Engineer: The target is the twitching motility protein PilT from Cytophagia, possibly just one domain of it: MLPILVDSSVWIAFINNQESRETTLLTDLLTEENTICTCPLIFQEVLDGIADNRDFERIKKNLETFDLLYAEPFTAAIEAANIYRLLRKNGVPMRKSNDCLIAYYAIFNNAYVLQKDGSFEQIAKYFPLKLL

The starting design is an 84-residue minibinder: SIVEEIKAFLKELLEKFKSGELTLSEVVKVVLKANEENPDWSYDAILEALDELIDEFRGTDDGRFFQRVYFILLPIFAKRKRRQ

Modelled complex:
Amino acid sequence: MLPILVDSSVWIAFINNQESRETTLLTDLLTEENTICTCPLIFQEVLDGIADNRDFERIKKNLETFDLLYAEPFTAAIEAANIYRLLRKNGVPMRKSNDCLIAYYAIFNNAYVLQKDGSFEQIAKYFPLKLL
Amino acid sequence: SIVEEIKAFLKELLEKFKSGELTLSEVVKVVLKANEENPDWSYDAILEALDELIDEFRGTDDGRFFQRVYFILLPIFAKRKRRQ
């Protein structure tokens, strides 16, 4: 079973009790025996939005219990930049270079990405990125 | 303590999940019912019990079970708390 990397946009919507296809799917993934994973940038992006200290500590502790994807940090940065630059050369407007880094973590670790916006779909046109 | 009582109950639910008696969805429903029927089993007490179990069983399938229950309950309890 391939791991599922849940993007911060889905986590944030889920924690805020927003209903969507993606948050419903996250509930299903949590209910079923699926391997949910995370990576450093997603971890940071989720935690950035938590103002209450007790909520921060609780969510931090419980989020880090998911499988932590690894990539060598400087290699990941370079490969993310290569993704971004190839998209730009092909006329794909990328507003968030961080999505390229998340995409690299998913590709390198052979993980699916659960996401809410279309930037990952553009990456998947050029790279072997698997999306839910 | 109330947290220890909740932890013991959650461990019983884990065993029923592992045996196939309960699905994860059914475990969540049981926990929600206990919260609704017992004022001492507050949102904070249930989440604290889950926090402790996740830490106790960190790195195991049992810990992942408690983590899944925690995250499913988190938005539900946040919504219910705002209504009160």

What does the site look like?

Analyst: The target offers hydrophobic side chains, including Trp11, Phe14, Leu30 and Phe66, and a largely helical stretch carrying Arg54, Arg58, Lys61, Asn62, Glu64 and Thr65. Every structure and outcome here is a computed prediction, with no assay behind it. The starting binder, our first reference, has no reliable placement on the target.

Engineer: What about Ser25→Asn/Lys79→Trp, in the binder's second and fourth helices?

Analyst: Neither original residue has assignable contacts. The mutant is inferior by the score. Its placement is also uncertain, so there is no structural explanation.

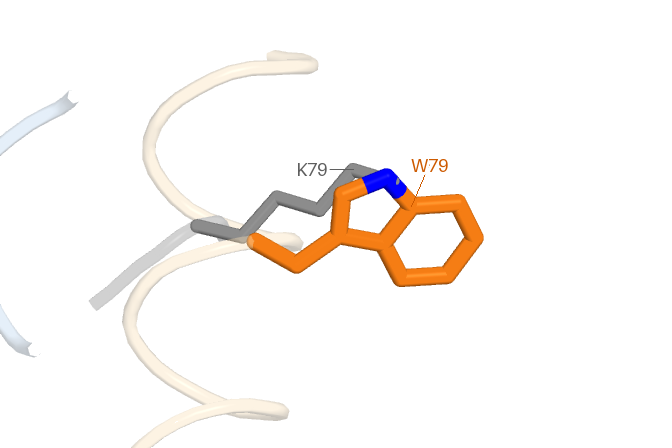
Lys79→Trp, with the old binder overlaid on the new pose, the old side chain gray and the new orange; target residues, blue in close-ups, are too distant to appear. Dashes in these pictures mark polar contacts in a single prediction; the text goes by what most predictions agree on, which may be fewer bonds.

Engineer: And Glu48→Arg/Arg68→Tyr, in helices three and four?

Analyst: Again the old partners are unknown. This pair is predicted to destabilize the complex, and no trustworthy pose emerges to show why.

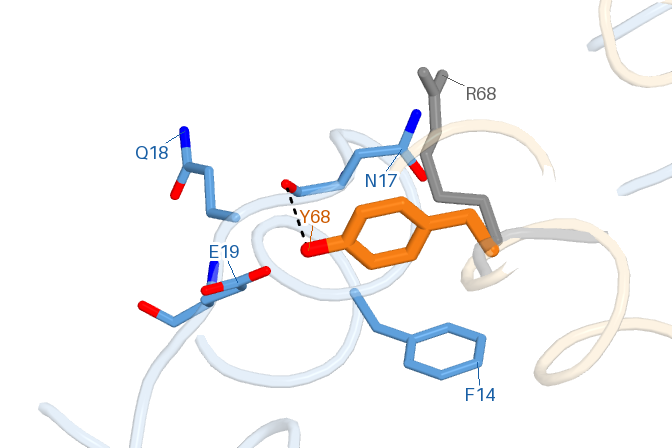
Arg68→Tyr near target Phe14, Asn17, Gln18 and Glu19, with the old binder overlaid on the new pose.

Engineer: Suppose helix two takes Leu24→Ile/Ser25→Thr.

Analyst: Neither position has a known partner yet. The score is essentially unchanged, and these conservative replacements leave the binder's position unresolved.

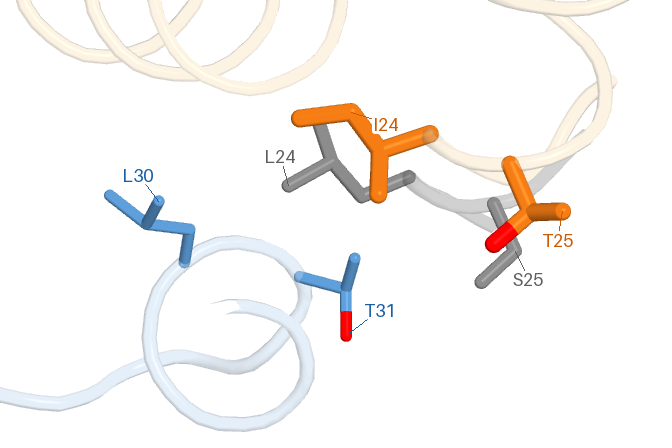
Leu24→Ile/Ser25→Thr beside target Leu30 and Thr31.

Engineer: What happens with Glu48→Asp/Asp51→Thr/Tyr70→Ser?

Analyst: The first two sit in helix three and the last in helix four, all without established contacts. The mutant is superior by the score and becomes the reference. A credible pose appears: Asp48 forms salt bridges with target Arg54 and Arg58, Thr51 rests against target Lys61, and Ser70 hydrogen-bonds to target Asn62. Matching charges and polar groups may settle the binder, though no single replacement can be credited.

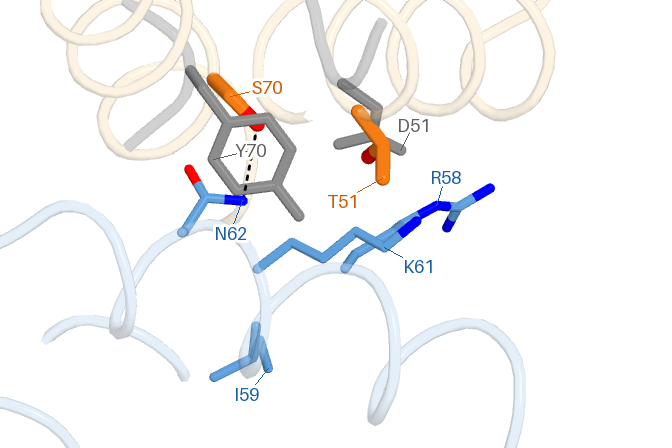
Asp51→Thr/Tyr70→Ser among target Arg58, Ile59, Lys61 and Asn62.

Engineer: How does Arg68→Lys/Ile72→Met fare in helix four?

Analyst: Arg68 hydrogen-bonds to the backbone of target Glu32, while Ile72 lies against target Leu30 and Thr31. The score hardly moves, so the reference stays. Lys68 keeps that bond and reaches Leu30, and Met72 retains Thr31, suggesting that similar side chains can share these jobs.

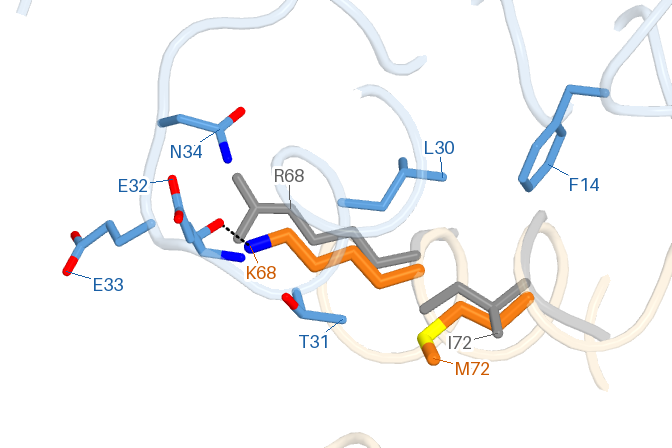
Arg68→Lys/Ile72→Met near target Leu30, Thr31 and Glu32.

Engineer: Consider Asp44→Glu/Asp48→Glu/Gln67→Leu.

Analyst: Both aspartates, in helix three, pair with target Arg54 and Arg58. Gln67, in helix four, hydrogen-bonds to the backbone of target Asn62 and contacts Thr65 and Phe66. The combination is predicted to destabilize the complex, and the pose becomes unreliable. Leucine's side chain cannot hydrogen-bond, and longer acids might fit differently, but these effects are not separated.

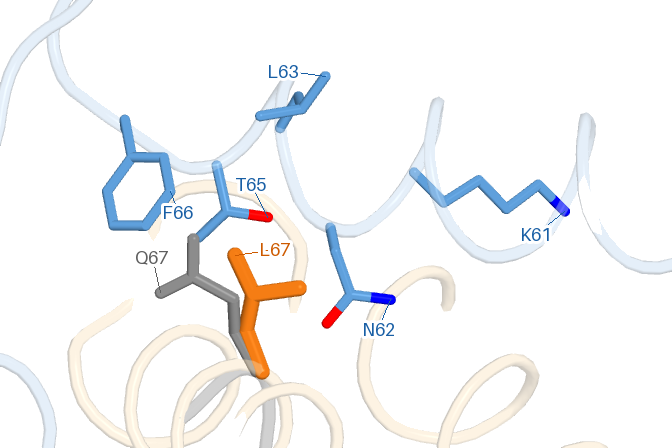
Gln67→Leu near target Asn62, Thr65 and Phe66, with the mutant overlaid on the earlier pose.

Engineer: What does Ile54→Thr/Phe71→Leu do?

Analyst: Binder Ile54, in helix three, only grazes target Lys61, Asn62 and Thr65. Phe71, in helix four, sits against target Trp11, Leu30, Asn62, Leu63 and Phe66. This mutant is far superior by the score and is the new reference. Leu71 keeps all those partners but Leu63, and Thr54 still makes only glancing contact. Binder Thr51 gains a hydrogen bond to target Asn62, and Gln67 one to target Thr65. Perhaps the smaller side chains let the helices seat better.

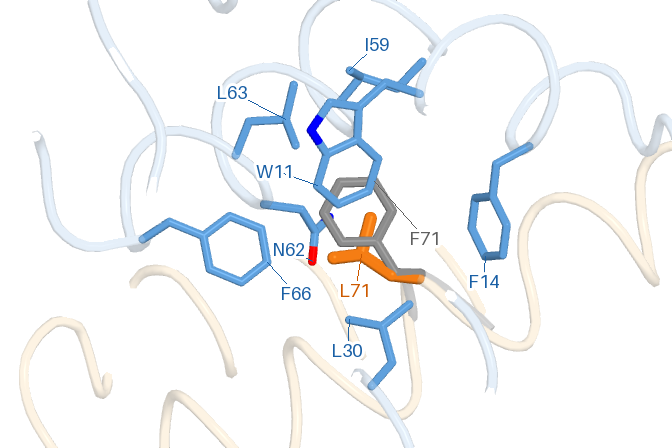
Phe71→Leu among target Trp11, Leu30, Asn62 and Phe66.

Engineer: And Thr51→Asp/Arg82→Leu?

Analyst: Thr51 touches target Arg58 and Lys61 and hydrogen-bonds to Asn62. Arg82, late in helix four, just brushes target Asn16 and Asn17. The result is inferior by the score. Asp51 gains a salt bridge to target Arg58 but gives up Lys61 and Asn62, while Leu82 finds no lasting partner. The added charge pair apparently cannot replace threonine's fit.

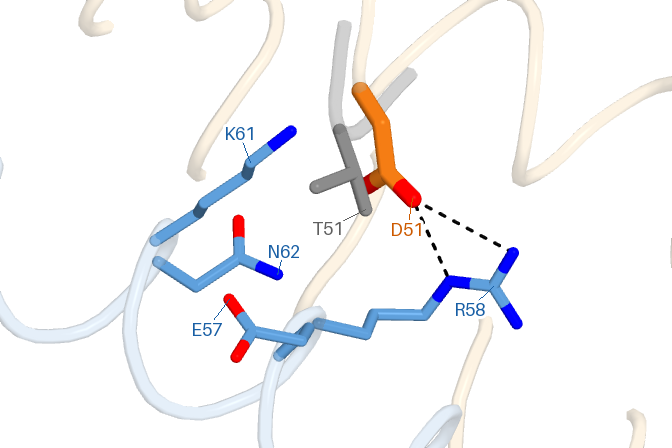
Thr51→Asp near target Arg58, Lys61 and Asn62.

Engineer: What follows from Leu47→Arg/Asp48→Glu/Arg82→Glu?

Analyst: Leu47, in helix three, leans on target Arg58, Asp48 pairs with both target arginines, and Arg82 is peripheral. The prediction is a strong destabilization of the complex, with no dependable pose left. Arg47 would bring positive charge beside those arginines, a plausible cause, although the other replacements may contribute.

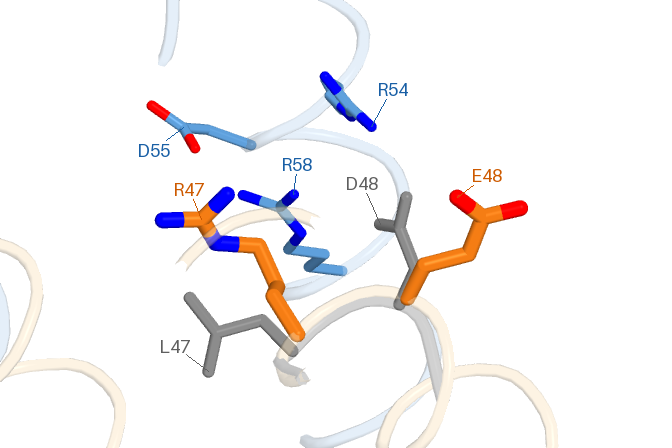
Leu47→Arg/Asp48→Glu near target Arg54, Asp55 and Arg58, with the mutant overlaid on the earlier pose.

Engineer: How about Asp55→Glu/Ser70→Phe?

Analyst: Binder Asp55, in helix three, forms a salt bridge with target Lys61 but lies near the like-charged Glu64. Ser70 hydrogen-bonds to target Asn62. The pair is predicted to stabilize the complex, and both replacements carry forward. Glu55 keeps the same partners. Phe70 trades the hydrogen bond for packing against target Arg58 and Asn62, while binder Thr54 now hydrogen-bonds to Asn62. The ring may add useful contact while threonine covers the polar role.

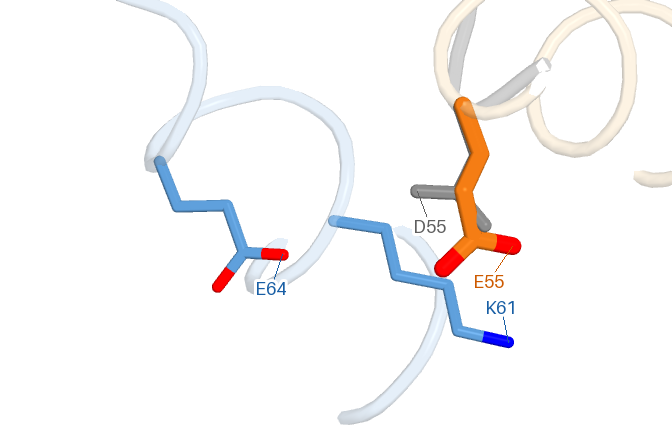
Asp55→Glu beside target Lys61 and Glu64.

Engineer: Take Gln67→Phe/Leu71→Ala.

Analyst: Gln67 hydrogen-bonds to target Thr65 and the Asn62 backbone, and Leu71 nestles against target Trp11, Leu30 and Phe66. By the score, this mutant is far inferior. Phe67 contacts Trp11, Asn62 and Phe66 without either hydrogen bond, and Ala71 reaches only Leu30. The ring probably cannot make up for both lost bonds and a poorly filled hydrophobic patch.

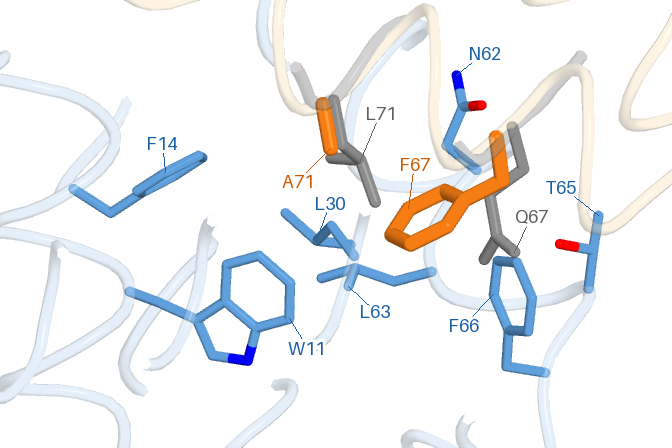
Gln67→Phe/Leu71→Ala among target Trp11, Leu30, Asn62, Thr65 and Phe66.

Engineer: What of Lys29→Glu/Val69→Ala/Ile72→Val?

Analyst: Lys29, in helix two, and Val69, in helix four, have no persistent target contact, while Ile72 touches target Leu30. The score stays about level. Positions 29 and 69 remain out of contact and Val72 still reaches Leu30, so a smaller hydrophobic residue seems sufficient there.

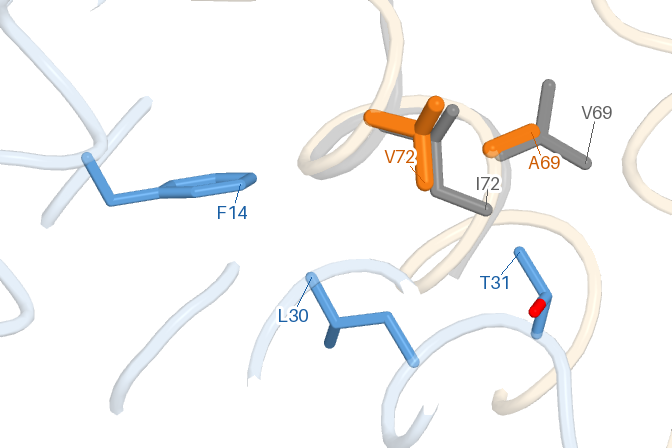
Ile72→Val/Val69→Ala near target Phe14, Leu30 and Thr31.

Engineer: And Arg58→Lys/Gln67→Thr in the binder?

Analyst: The binder's own Arg58, in a loop, lies against target Glu64 and Thr65 and forms a salt bridge with Glu64. Gln67 bonds to target Asn62 and Thr65. Predicted stability is much the same, and the reference stands. Lys58 preserves the salt bridge, and Thr67 hydrogen-bonds to both of glutamine's partners. Charge and hydrogen bonding appear to matter more than exact identity.

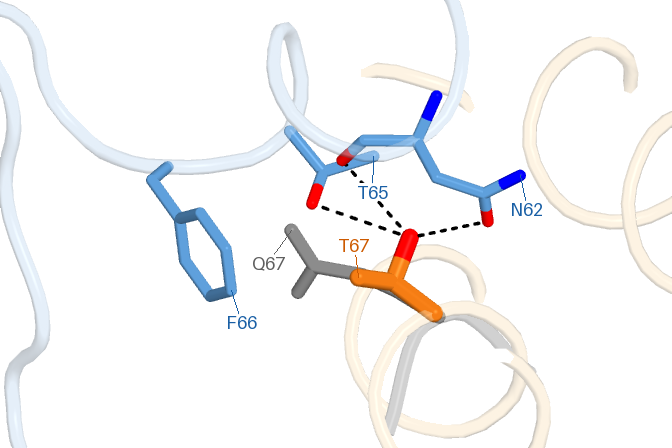
Gln67→Thr beside target Asn62, Thr65 and Phe66.

Engineer: Where does Asn38→Ile/Trp41→Tyr lead?

Analyst: Both are binder loop residues with no regular target partner. The mutant roughly ties with the reference. Neither new side chain engages the target, which likely explains the indifference.

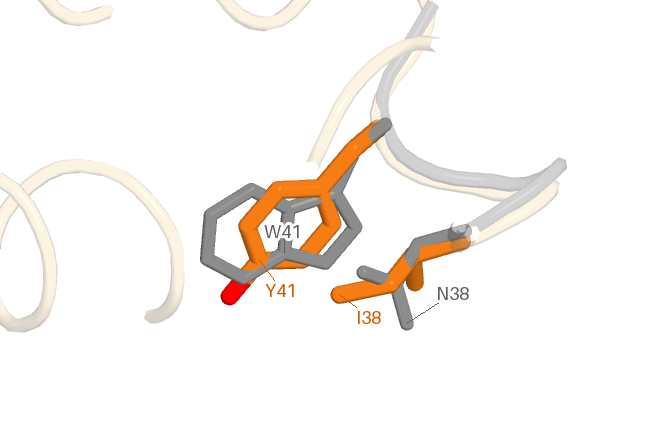
Asn38→Ile/Trp41→Tyr, with no target residue near enough to show.

Engineer: What about the binder's Arg58→Glu/Arg82→Glu?

Analyst: Binder Arg58 pairs with target Glu64, and Arg82 skims target Asn16 and Asn17. These reversals are predicted to destabilize the complex. Glu58 keeps only its contact with target Thr65, and Glu82 has no consistent partner. Losing the salt bridge and putting an acid near Glu64 is the likelier cause.

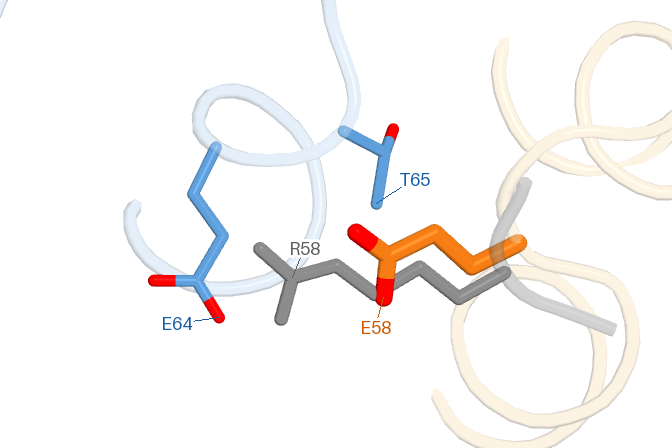
Binder Arg58→Glu near target Glu64 and Thr65.

Engineer: How does Ser25→His/Thr51→Tyr compare?

Analyst: Ser25 lightly touches target Thr31, while Thr51 contacts target Lys61 and hydrogen-bonds to Asn62. The mutant comes out far inferior by the score. His25 loses touch with the target. Tyr51 spreads over target Glu57, Arg58 and Lys61, but neither it nor binder Thr54 bonds to Asn62. The bulky ring probably disturbs that close polar fit.

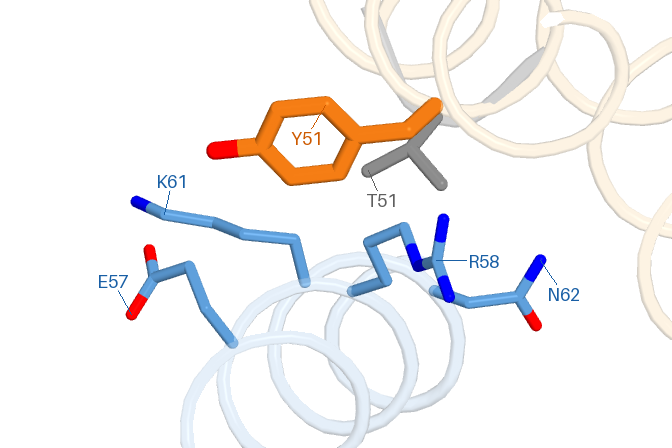
Thr51→Tyr among target Glu57, Arg58, Lys61 and Asn62.

Engineer: And Glu55→Arg/Arg64→His?

Analyst: Glu55 pairs with target Lys61, close to target Glu64. Binder Arg64, in helix four, makes faint contact with target Thr65, Phe66 and Asp67. The prediction is a less stable complex. Arg55 forms a salt bridge with Glu64 instead of Lys61, binder Arg58 loses its hold on Glu64, and His64 grazes only Thr65. Arg55 seems to take over an existing partner while abandoning its own.

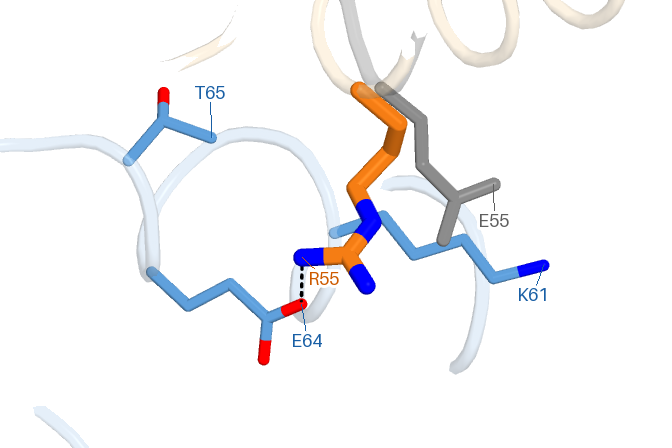
Glu55→Arg beside target Lys61, Glu64 and Thr65.

Engineer: What comes of Glu36→Asp/Asp48→Glu?

Analyst: Glu36, in helix two, is out of contact, and Asp48 bridges target Arg54 and Arg58. The score shows no real change. Asp36 stays uninvolved and Glu48 pairs with Arg58 alone. Either acid seems acceptable here, which suggests that the earlier losses involving Glu48 owe more to the accompanying replacements.

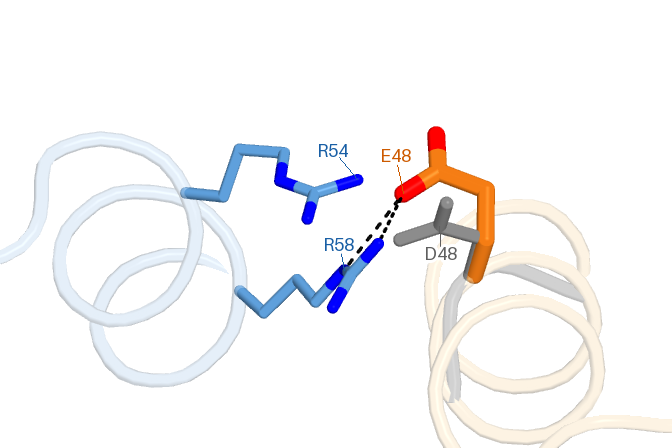
Asp48→Glu near target Arg54 and Arg58.

Engineer: Which design is best overall?

Analyst: The reference established by Asp55→Glu/Ser70→Phe: SIVEEIKAFLKELLEKFKSGELTLSEVVKVVLKANEENPDWSYDAILDALTELTEEFRGTDDGRFFQRVFLILLPIFAKRKRRQ

Relative to the start, it carries Glu48→Asp/Asp51→Thr/Ile54→Thr/Asp55→Glu/Tyr70→Phe/Phe71→Leu. It is far superior by the score, and its interface is predicted with confidence.

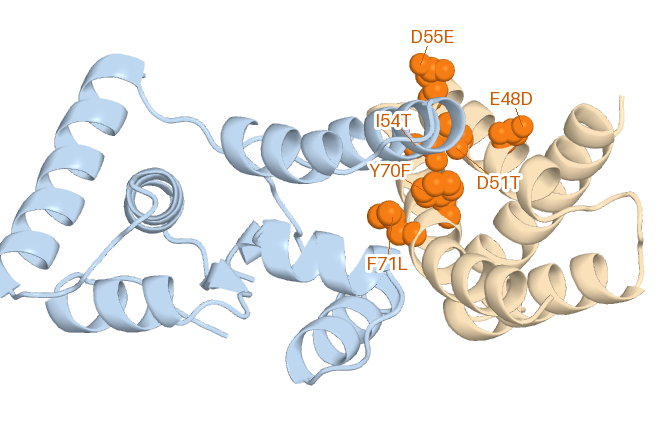
The final complex, with the target pale blue, the binder pale orange and side chains that differ from the start as orange spheres.

Engineer: So what does this target want from a binder?

Analyst: The predictions favor an interface carried mainly by helices three and four. Binder positions 44 and 48 supply acids for target Arg54 and Arg58, with leucine alongside at 47. An acid at binder 55 meets target Lys61, and arginine or lysine at binder 58 meets target Glu64. Threonines at binder 51 and 54, with glutamine or threonine at 67, hydrogen-bond around target Asn62 and Thr65.

For packing, they favor phenylalanine at binder 70 against target Arg58, leucine at 71 against target Trp11, Leu30 and Phe66, and a modest hydrophobic residue at 72. Binder Leu74 and Pro75 extend that surface toward target Ile15 and Phe14.

They disfavor mutants with reversed charges at binder 55 or 58, arginine at 47, aspartate or tyrosine at 51, a nonpolar residue at 67, or alanine at 71. Each of those appears only alongside other replacements, so its individual cost remains an inference.